An arginine projects from a helix near the C-terminus of small ribosomal subunit protein bS20 from Bdellovibrionota, offering a binder both a charged tip and a long aliphatic stem. This protein is the target here, and the binder is a 125-residue nanobody.

Target sequence: MANHKSSVKRAKQEKKRRMTNKTKTAASRTAVKALRAAVSKGDVAEARTLLVKAQSLLAKLAKSPAMKKQTASRKTSRLTKLVASINK

Starting nanobody: EVQLLESGGGLVQPGGSLRLSCAASGRIDDDYVIGWFRQAPGKGREFVATIILEFDVTYYGDSVKGRFTISRDNSKNTAYLQMNSLRAEDTAVYYCAAITFSRLRSIRRGNYDYWGQGTQVTVSS

Predicted structure:
Amino acid sequence: MANHKSSVKRAKQEKKRRMTNKTKTAASRTAVKALRAAVSKGDVAEARTLLVKAQSLLAKLAKSPAMKKQTASRKTSRLTKLVASINK
Amino acid sequence: EVQLLESGGGLVQPGGSLRLSCAASGRIDDDYVIGWFRQAPGKGREFVATIILEFDVTYYGDSVKGRFTISRDNSKNTAYLQMNSLRAEDTAVYYCAAITFSRLRSIRRGNYDYWGQGTQVTVSS
Repeated sequence: MANHKSSVKRAKQEKKRRMTNKTKTAASRTAVKALRAAVSKGDVAEARTLLVKAQSLLAKLAKSPAMKKQTASRKTSRLTKLVASINK
Repeated sequence: EVQLLESGGGLVQPGGSLRLSCAASGRIDDDYVIGWFRQAPGKGREFVATIILEFDVTYYGDSVKGRFTISRDNSKNTAYLQMNSLRAEDTAVYYCAAITFSRLRSIRRGNYDYWGQGTQVTVSS
């Protein structure tokens, strides 16, 4: 170990990074679940609000190793279409 | 390619119940949307119910909401329409339809890719 303080700092940063990614993943799943419920109720205003939240959380995840940019884009596109289905 | 076959139609008294089945011979996965439509003699085709499989989201026509329930059985590649509290105006040929979510443009207008042959439901005293 070339530097004990450097090793401890790296371990702390990695743990904090993992907790942040886990929290972001859980938040996105919660937002998507709420979005599906709003769609089932036919509540367009609520569904549009929740879509914006879900898109933002997915975009944040795509900036990290937790989710690839392509995956976030596909999920966003499919959720957008789901909200559009309410009145069609 | 998907082939759909409806079953479970028949003659029933007002207030009665029927369960329609829509069996698929091709592969139906979660990328599909399954719908039920009906057509009474001399009338246009009417939207009854739809399920978006990926999201487990259901929609119902106003005339059947609260009385009909759409569902599916993943293990049997089959969708169902449970019809309760049947009325004379529910008399029609019922059609099952399917389309992929990516190709879906309107749930209610019936622009689905695959259609069954239909099963007759008659509600009469």

All structures and outcomes are computed rather than measured, and reflect how a predictive model judges each variant's interface. Numbering runs sequentially along each chain and follows no antibody scheme.

The arginine is the target's Arg78. In the starting model it forms salt bridges with the binder's Asp31 (CDR1) and Glu54 (CDR2), while the binder's Phe55 (CDR2) and Phe101 (CDR3) lie against it and nearby target Leu82. Further along, CDR3 meets the target's last residue, Lys88. Each trial alters the working design, the best nanobody so far, and is compared with it.

## Trial 1: Arg108

The likely effect of aspartate in place of Arg108 is much weaker predicted binding. This CDR3 arginine hydrogen-bonds to the backbone of target Ser85, Ile86 and Lys88, and rests against Lys88. With aspartate, the model finds no reliable pose. A short, negative side chain plausibly suits the carbonyl oxygens at a helix end poorly.

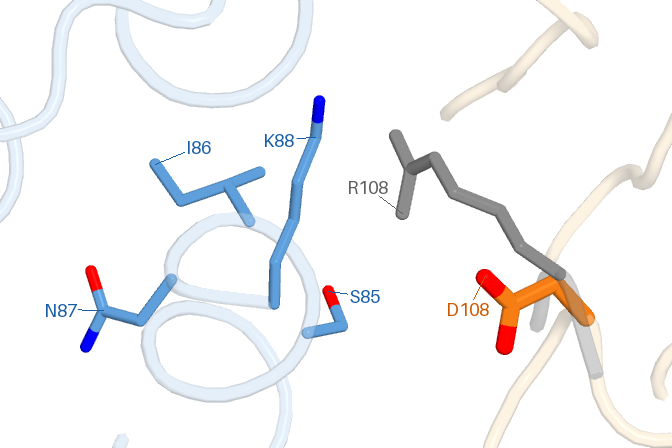
Aspartate (orange) in place of Arg108 (gray), with target Ser85, Ile86, Asn87 and Lys88 in blue. Throughout, dashed lines are the polar contacts of just the one model drawn; some don't hold up in repeat predictions, and the text doesn't count them.

## Trial 2: Glu54 and Phe101

The variant with leucine in place of Glu54 and tryptophan in place of Phe101 shows far poorer predicted binding. Both original residues touch target Arg78, and the variant cannot be placed with confidence. A lost salt bridge or an oversized ring could be responsible, but this trial cannot separate them.

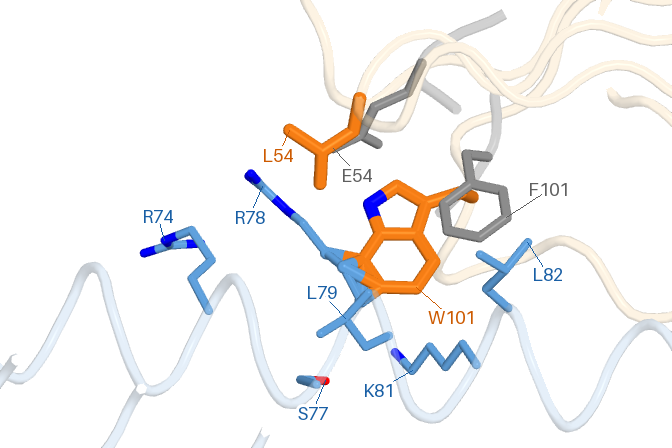
Leucine in place of Glu54 and tryptophan in place of Phe101, with target residues including Arg78, Lys81 and Leu82.

## Trial 3: Asp31

In the model, isoleucine in place of Asp31 seems to hurt binding badly. A hydrocarbon side chain cannot keep the salt bridge to target Arg78, and the docking becomes uncertain. That charge pair, CDR1's link to the target, probably helps hold the nanobody in position.

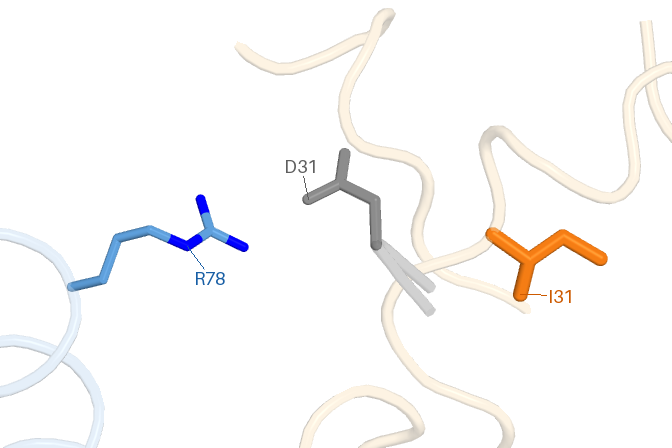
Isoleucine in place of Asp31, laid onto the earlier design's pose, with target Arg78.

## Trial 4: Asp31 and Ile107

Tryptophan in place of Asp31, with phenylalanine in place of Ile107, appears highly detrimental to predicted binding. The acid facing target Arg78 is again removed, while CDR3 changes where its backbone bonds to that of target Lys88. No dependable complex emerges. Losing the acid may be explanation enough, so the phenylalanine's effect is unknown.

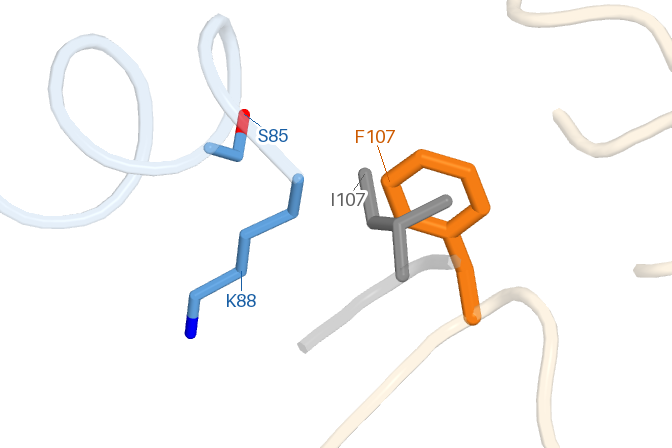
Phenylalanine in place of Ile107, with target Ser85 and Lys88.

## Trial 5: Arg103

A binder with lysine in place of Arg103 is predicted to be comparable to the working design. Either side chain at this CDR3 position only grazes target Lys81. Keeping the charge at a peripheral site apparently changes little, and the substitution is not carried forward.

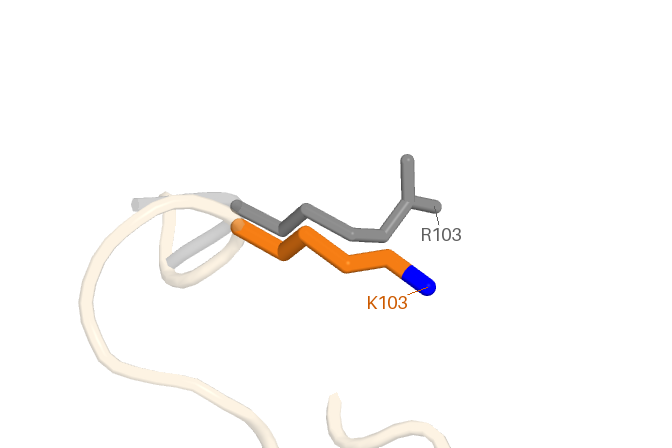
Lysine in place of Arg103, with no target residue near enough to be drawn.

## Trial 6: Ile52

Threonine in place of Ile52 is expected to make binding much weaker. This CDR2 isoleucine only brushes target Leu82 and Ser85, so its contacts do not explain why the variant lacks a settled pose. It may support its own loop in a way that a smaller, polar residue cannot.

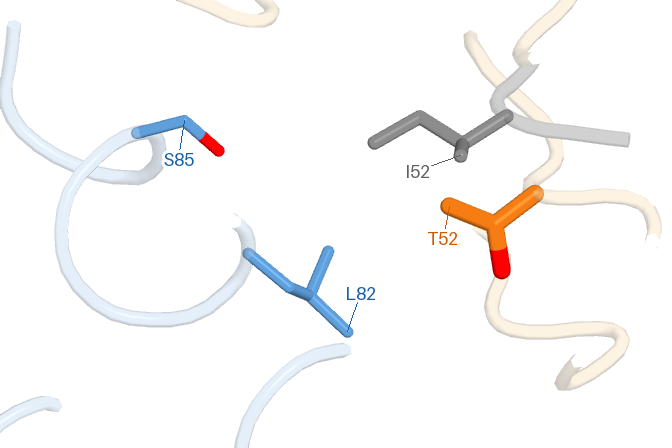
Threonine in place of Ile52, with target Leu82 and Ser85.

## Trial 7: Asp56 and Leu104

The variant with histidine in place of Asp56 and arginine in place of Leu104 shows much poorer modelled binding. Asp56 in CDR2 lightly touches target Arg36, and the backbone of Leu104 in CDR3 bonds to target Lys81. The variant has no trustworthy pose. Both changes make the binder more positive beside a basic surface, which suggests repulsion, though neither is tested alone.

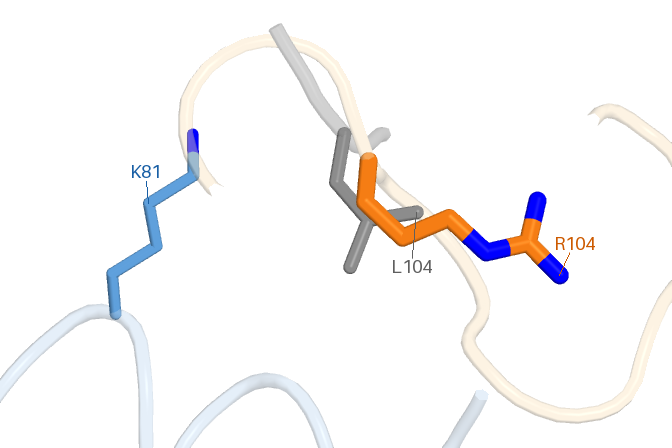
Arginine in place of Leu104, with target Lys81.

## Trial 8: Glu54

Taken alone, leucine in place of Glu54 seems to hurt predicted binding severely. Glutamate both lies against target Arg78 and pairs with its charge. Leucine could offer only the packing, and the pose becomes unreliable. This substitution would suffice to account for trial 2, leaving the tryptophan there unjudged.

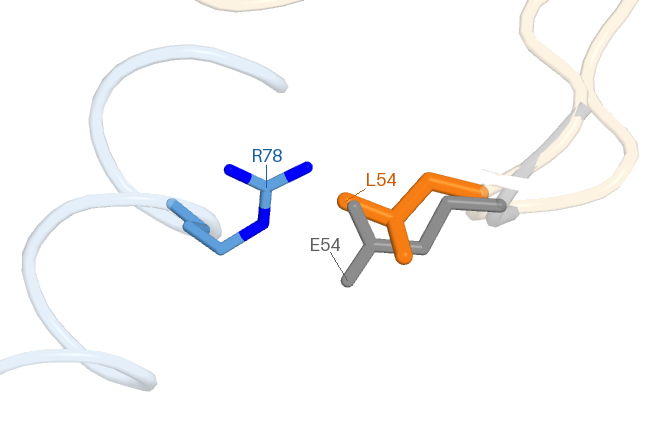
Leucine in place of Glu54, laid onto the earlier design's pose, with target Arg78.

## Trial 9: Phe101 and Arg103

Leucine in place of Phe101, with glutamine in place of Arg103, appears very harmful to computed binding. The ring covers target Arg78, Lys81 and Leu82, whereas the binder's Arg103 hardly reaches the target. The variant's placement is uncertain. The missing ring is the likelier cause, although the pair alone cannot establish that.

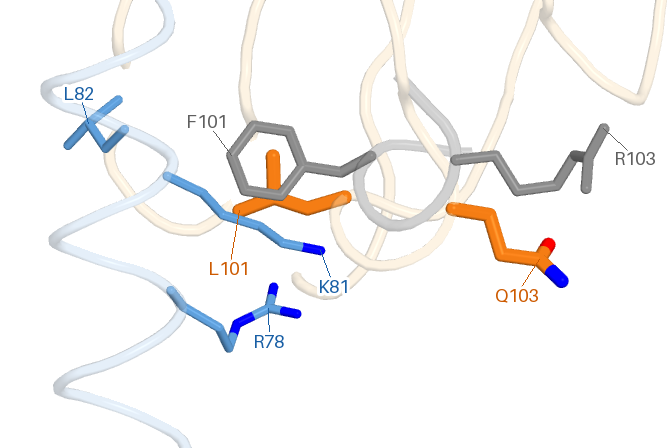
Leucine in place of Phe101 and glutamine in place of Arg103, with target Arg78, Lys81 and Leu82.

## Trial 10: Glu54

A binder with arginine in place of Glu54 is predicted to be far weaker than the working design. The salt-bridge partner of target Arg78 becomes a like charge, and no convincing pose results. Since neutral leucine also fares badly, the common cause is probably the loss of the carboxylate.

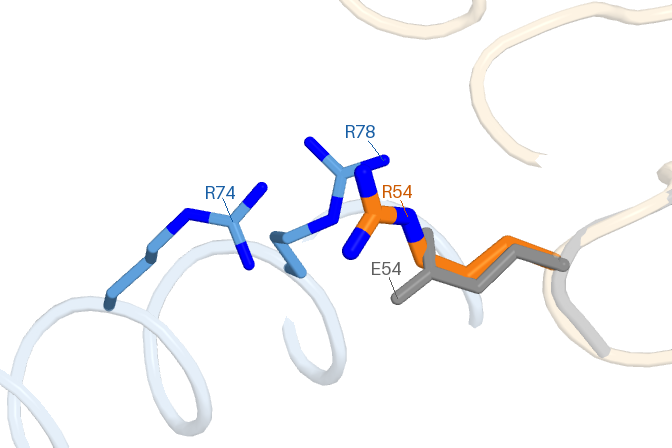
Arginine in place of Glu54, laid onto the earlier design's pose, with target Arg74 and Arg78.

## Trial 11: Phe101 and Arg105

The expected effect of leucine in place of Phe101 and lysine in place of Arg105 is much weaker binding. Arg105 in CDR3 scarcely meets target Lys88, and lysine preserves its charge. The model again cannot settle on a complex, and suspicion falls on the substitution shared with trial 9.

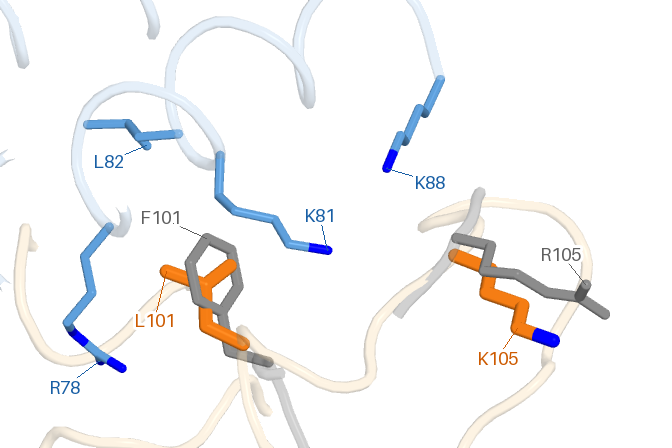
Leucine in place of Phe101 and lysine in place of Arg105, with target Arg78, Lys81, Leu82 and Lys88.

## Trial 12: Phe55 and Leu104

The variant with arginine in place of Phe55 and isoleucine in place of Leu104 shows far poorer predicted binding. Phe55 nestles among target Arg36, Arg78, Leu79 and Leu82, and the variant has no reliable pose. A positive charge would plausibly be unwelcome among these leucines and arginines, but the two substitutions are not separated here.

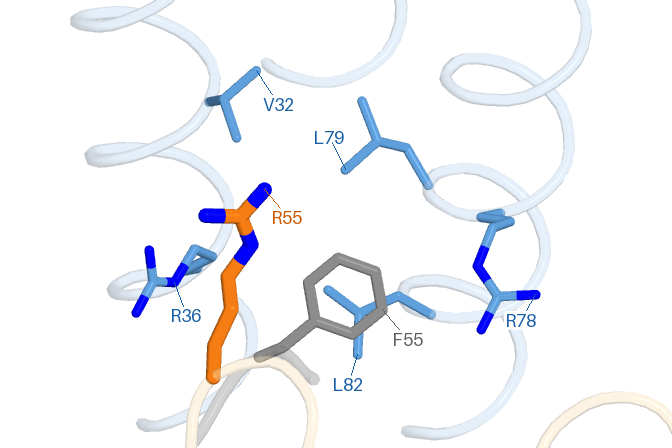
Arginine in place of Phe55, laid onto the earlier design's pose, with target Val32, Arg36, Arg78, Leu79 and Leu82.

## Trial 13: Leu104

By itself, isoleucine in place of Leu104 seems to help predicted binding. Both residues make the same backbone hydrogen bond to target Lys81, so the contacts do not explain the gain. Branching nearer the backbone may steady CDR3. The substitution enters the working design, and the result points to the arginine as the liability in trial 12.

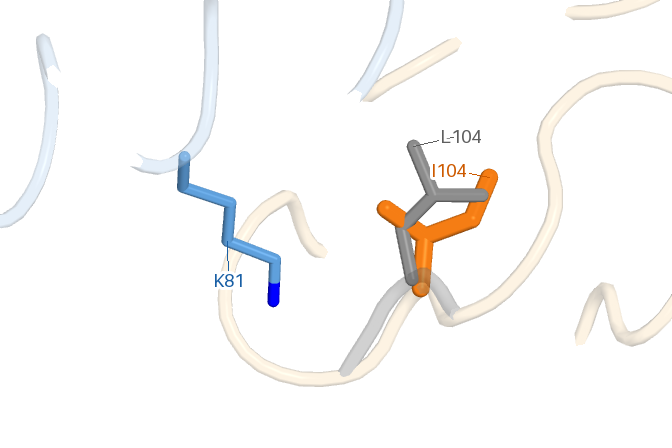
Isoleucine in place of Leu104, with target Lys81.

## Trial 14: Phe101

Leucine in place of Phe101 appears strongly detrimental to modelled binding. Now isolated, it is enough to leave the docking uncertain, as trials 9 and 11 suggest. Leucine is hydrophobic too, but presumably lacks the broad, flat face needed to span target Arg78, Lys81 and Leu82.

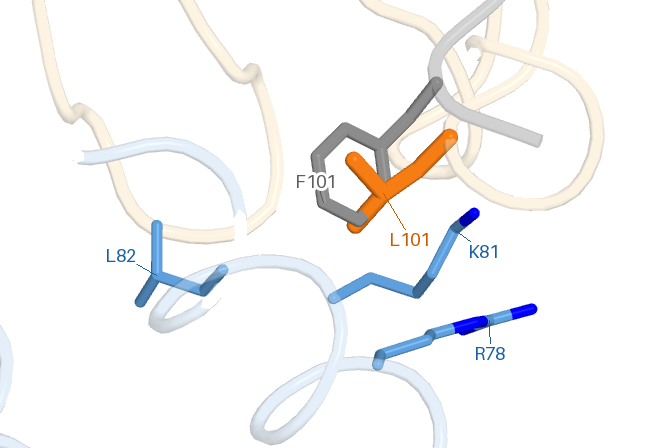
Leucine in place of Phe101, with target Arg78, Lys81 and Leu82.

## Trial 15: Arg108

A binder with phenylalanine in place of Arg108 is predicted to roughly match the working design. The arginine's hydrogen bonds give way to packing against target Ile86, Asn87 and Lys88. CDR2 also adjusts: Ile52 takes over from Val57 against target Leu82, the backbone of Thr58 bonds to target Ser40, and Tyr59 leaves target Ser85 and meets target Gly42. Gains and losses seem to cancel, and the working design is unchanged.

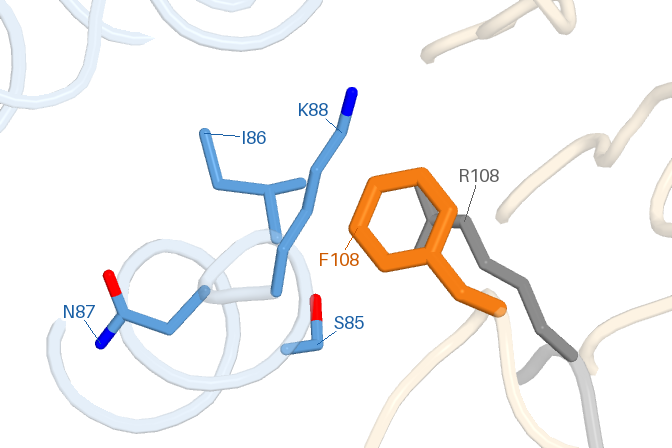
Phenylalanine in place of Arg108, with target Ser85, Ile86, Asn87 and Lys88.

## Trial 16: Arg108

The likely effect of tyrosine in place of Arg108 is much weaker computed binding. The ring lies against target Ile86 and Lys88 without the arginine's hydrogen bonds. The binder's Ile52 again replaces Val57 at target Leu82, and target Ser85 loses the binder's Tyr59 but gains a backbone bond with its Ile107. The contacts with target Asn87 and Ser40 seen with phenylalanine do not appear. The hydroxyl may be hard to accommodate, though these differences hardly explain so large a drop.

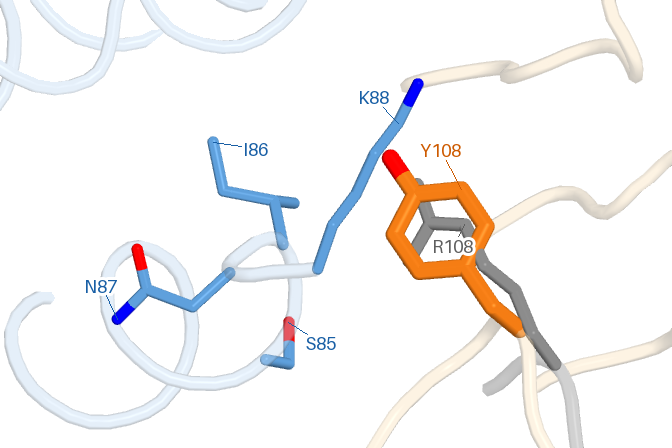
Tyrosine in place of Arg108, with target Ser85, Ile86, Asn87 and Lys88.

## Trial 17: Tyr59 and Arg105

The variant with valine in place of Tyr59 and leucine in place of Arg105 shows better predicted binding. The CDR2 tyrosine bonds to target Ser85 and leans on it and Ile86, whereas valine only skims target Val39, Ser40 and Ile86. Position 105 stays peripheral, now near target Ala84 and Ser85.

Elsewhere in the binder, Ile52 settles on target Leu82, Val57 moves from there to target Ser40, and the backbone of Thr58 bonds to that serine. Hydrogen bonds from Phe101 to target Lys81 and from Arg108 to target Ser85 are lost. A smaller residue may let CDR2 reseat, and one less positive charge may suit this basic target. Neither substitution can be credited alone, and both are carried forward.

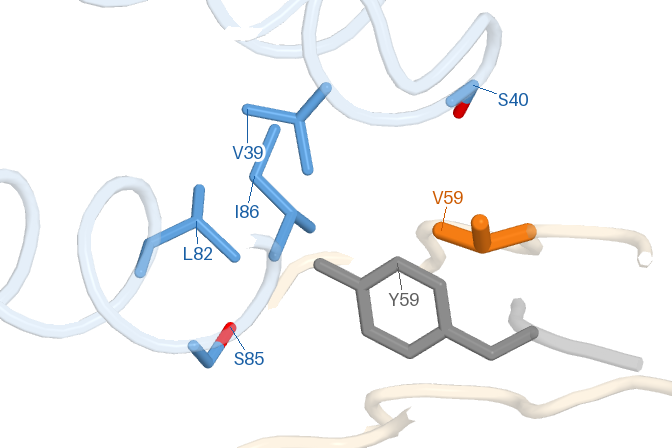
Valine in place of Tyr59, with target Val39, Ser40, Leu82, Ser85 and Ile86.

## Trial 18: Arg108

In this new setting, phenylalanine in place of Arg108 seems to help predicted binding. The arginine by now retains only its bond to the backbone of target Ile86 and its packing against Lys88. The ring covers target Ile86, Asn87 and Lys88, as in trial 15. With less hydrogen bonding to give up, the same exchange plausibly becomes a net gain. It joins the working design.

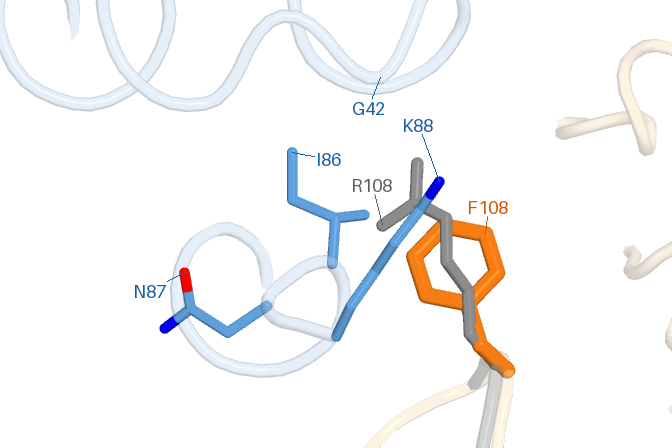
Phenylalanine in place of Arg108, with target Gly42, Ile86, Asn87 and Lys88.

## Trial 19: Asp31 and Phe101

Glycine in place of Asp31, with tyrosine in place of Phe101, appears severely detrimental to predicted binding. One removes a salt bridge to target Arg78, and the other adds a hydroxyl to a ring lying against that residue. No secure pose remains, and neither is kept. Trial 3 suggests that losing the acid could suffice, so the tyrosine's effect is unresolved.

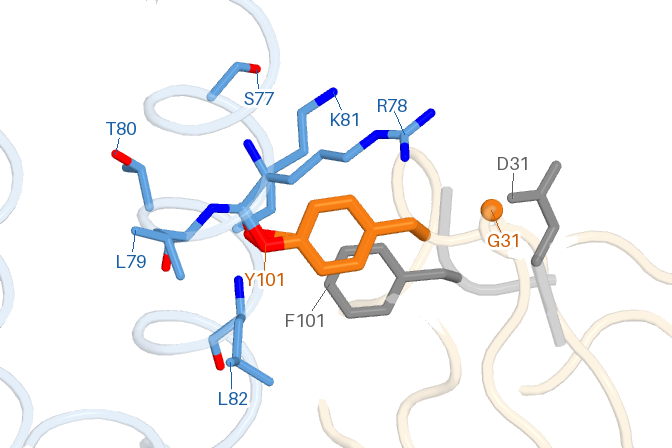
Glycine in place of Asp31 and tyrosine in place of Phe101, with target residues including Arg78, Lys81 and Leu82.

## What the target asks of a binder

The best design is that of trial 18, with valine in place of Tyr59, isoleucine in place of Leu104, leucine in place of Arg105 and phenylalanine in place of Arg108. It is predicted to bind far better than the starting nanobody, and its interface is modelled with confidence.

Final nanobody: EVQLLESGGGLVQPGGSLRLSCAASGRIDDDYVIGWFRQAPGKGREFVATIILEFDVTVYGDSVKGRFTISRDNSKNTAYLQMNSLRAEDTAVYYCAAITFSRILSIFRGNYDYWGQGTQVTVSS

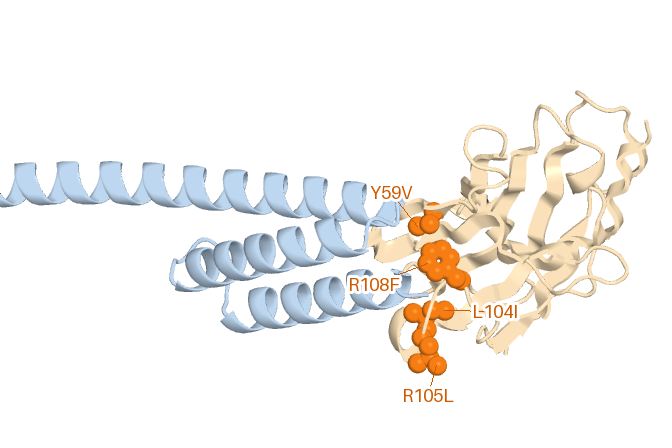
The final complex, with the target pale blue, the binder pale orange and the side chains that differ from the start as orange spheres.

The predictions favor a binder that meets both the charge and the nonpolar surroundings of target Arg78. Acids at binder positions 31 and 54 supply the salt bridges, and phenylalanines at 55 and 101 cover the arginine and target Leu82, reaching also to target Arg36, Leu79 and Lys81. Isoleucine at 52, which ends up against target Leu82, is much preferred to threonine.

The predicted gains lie around this core: isoleucine at 104, the pairing of valine at 59 with leucine at 105 and, once that pair is present, phenylalanine at 108 against the target's tail. Hydrogen bonds involving backbone atoms complete the interface, linking binder Thr58 to target Ser40, and binder Ser102, Ile104, Ser106 and Ile107 to the target's stretch from Lys81 to Asn87.

The predictions argue against removing either acid, reducing the ring at 101 to leucine, or putting aspartate or tyrosine at 108. Less directly, they also discourage adding positive charge opposite the target's arginines and lysines.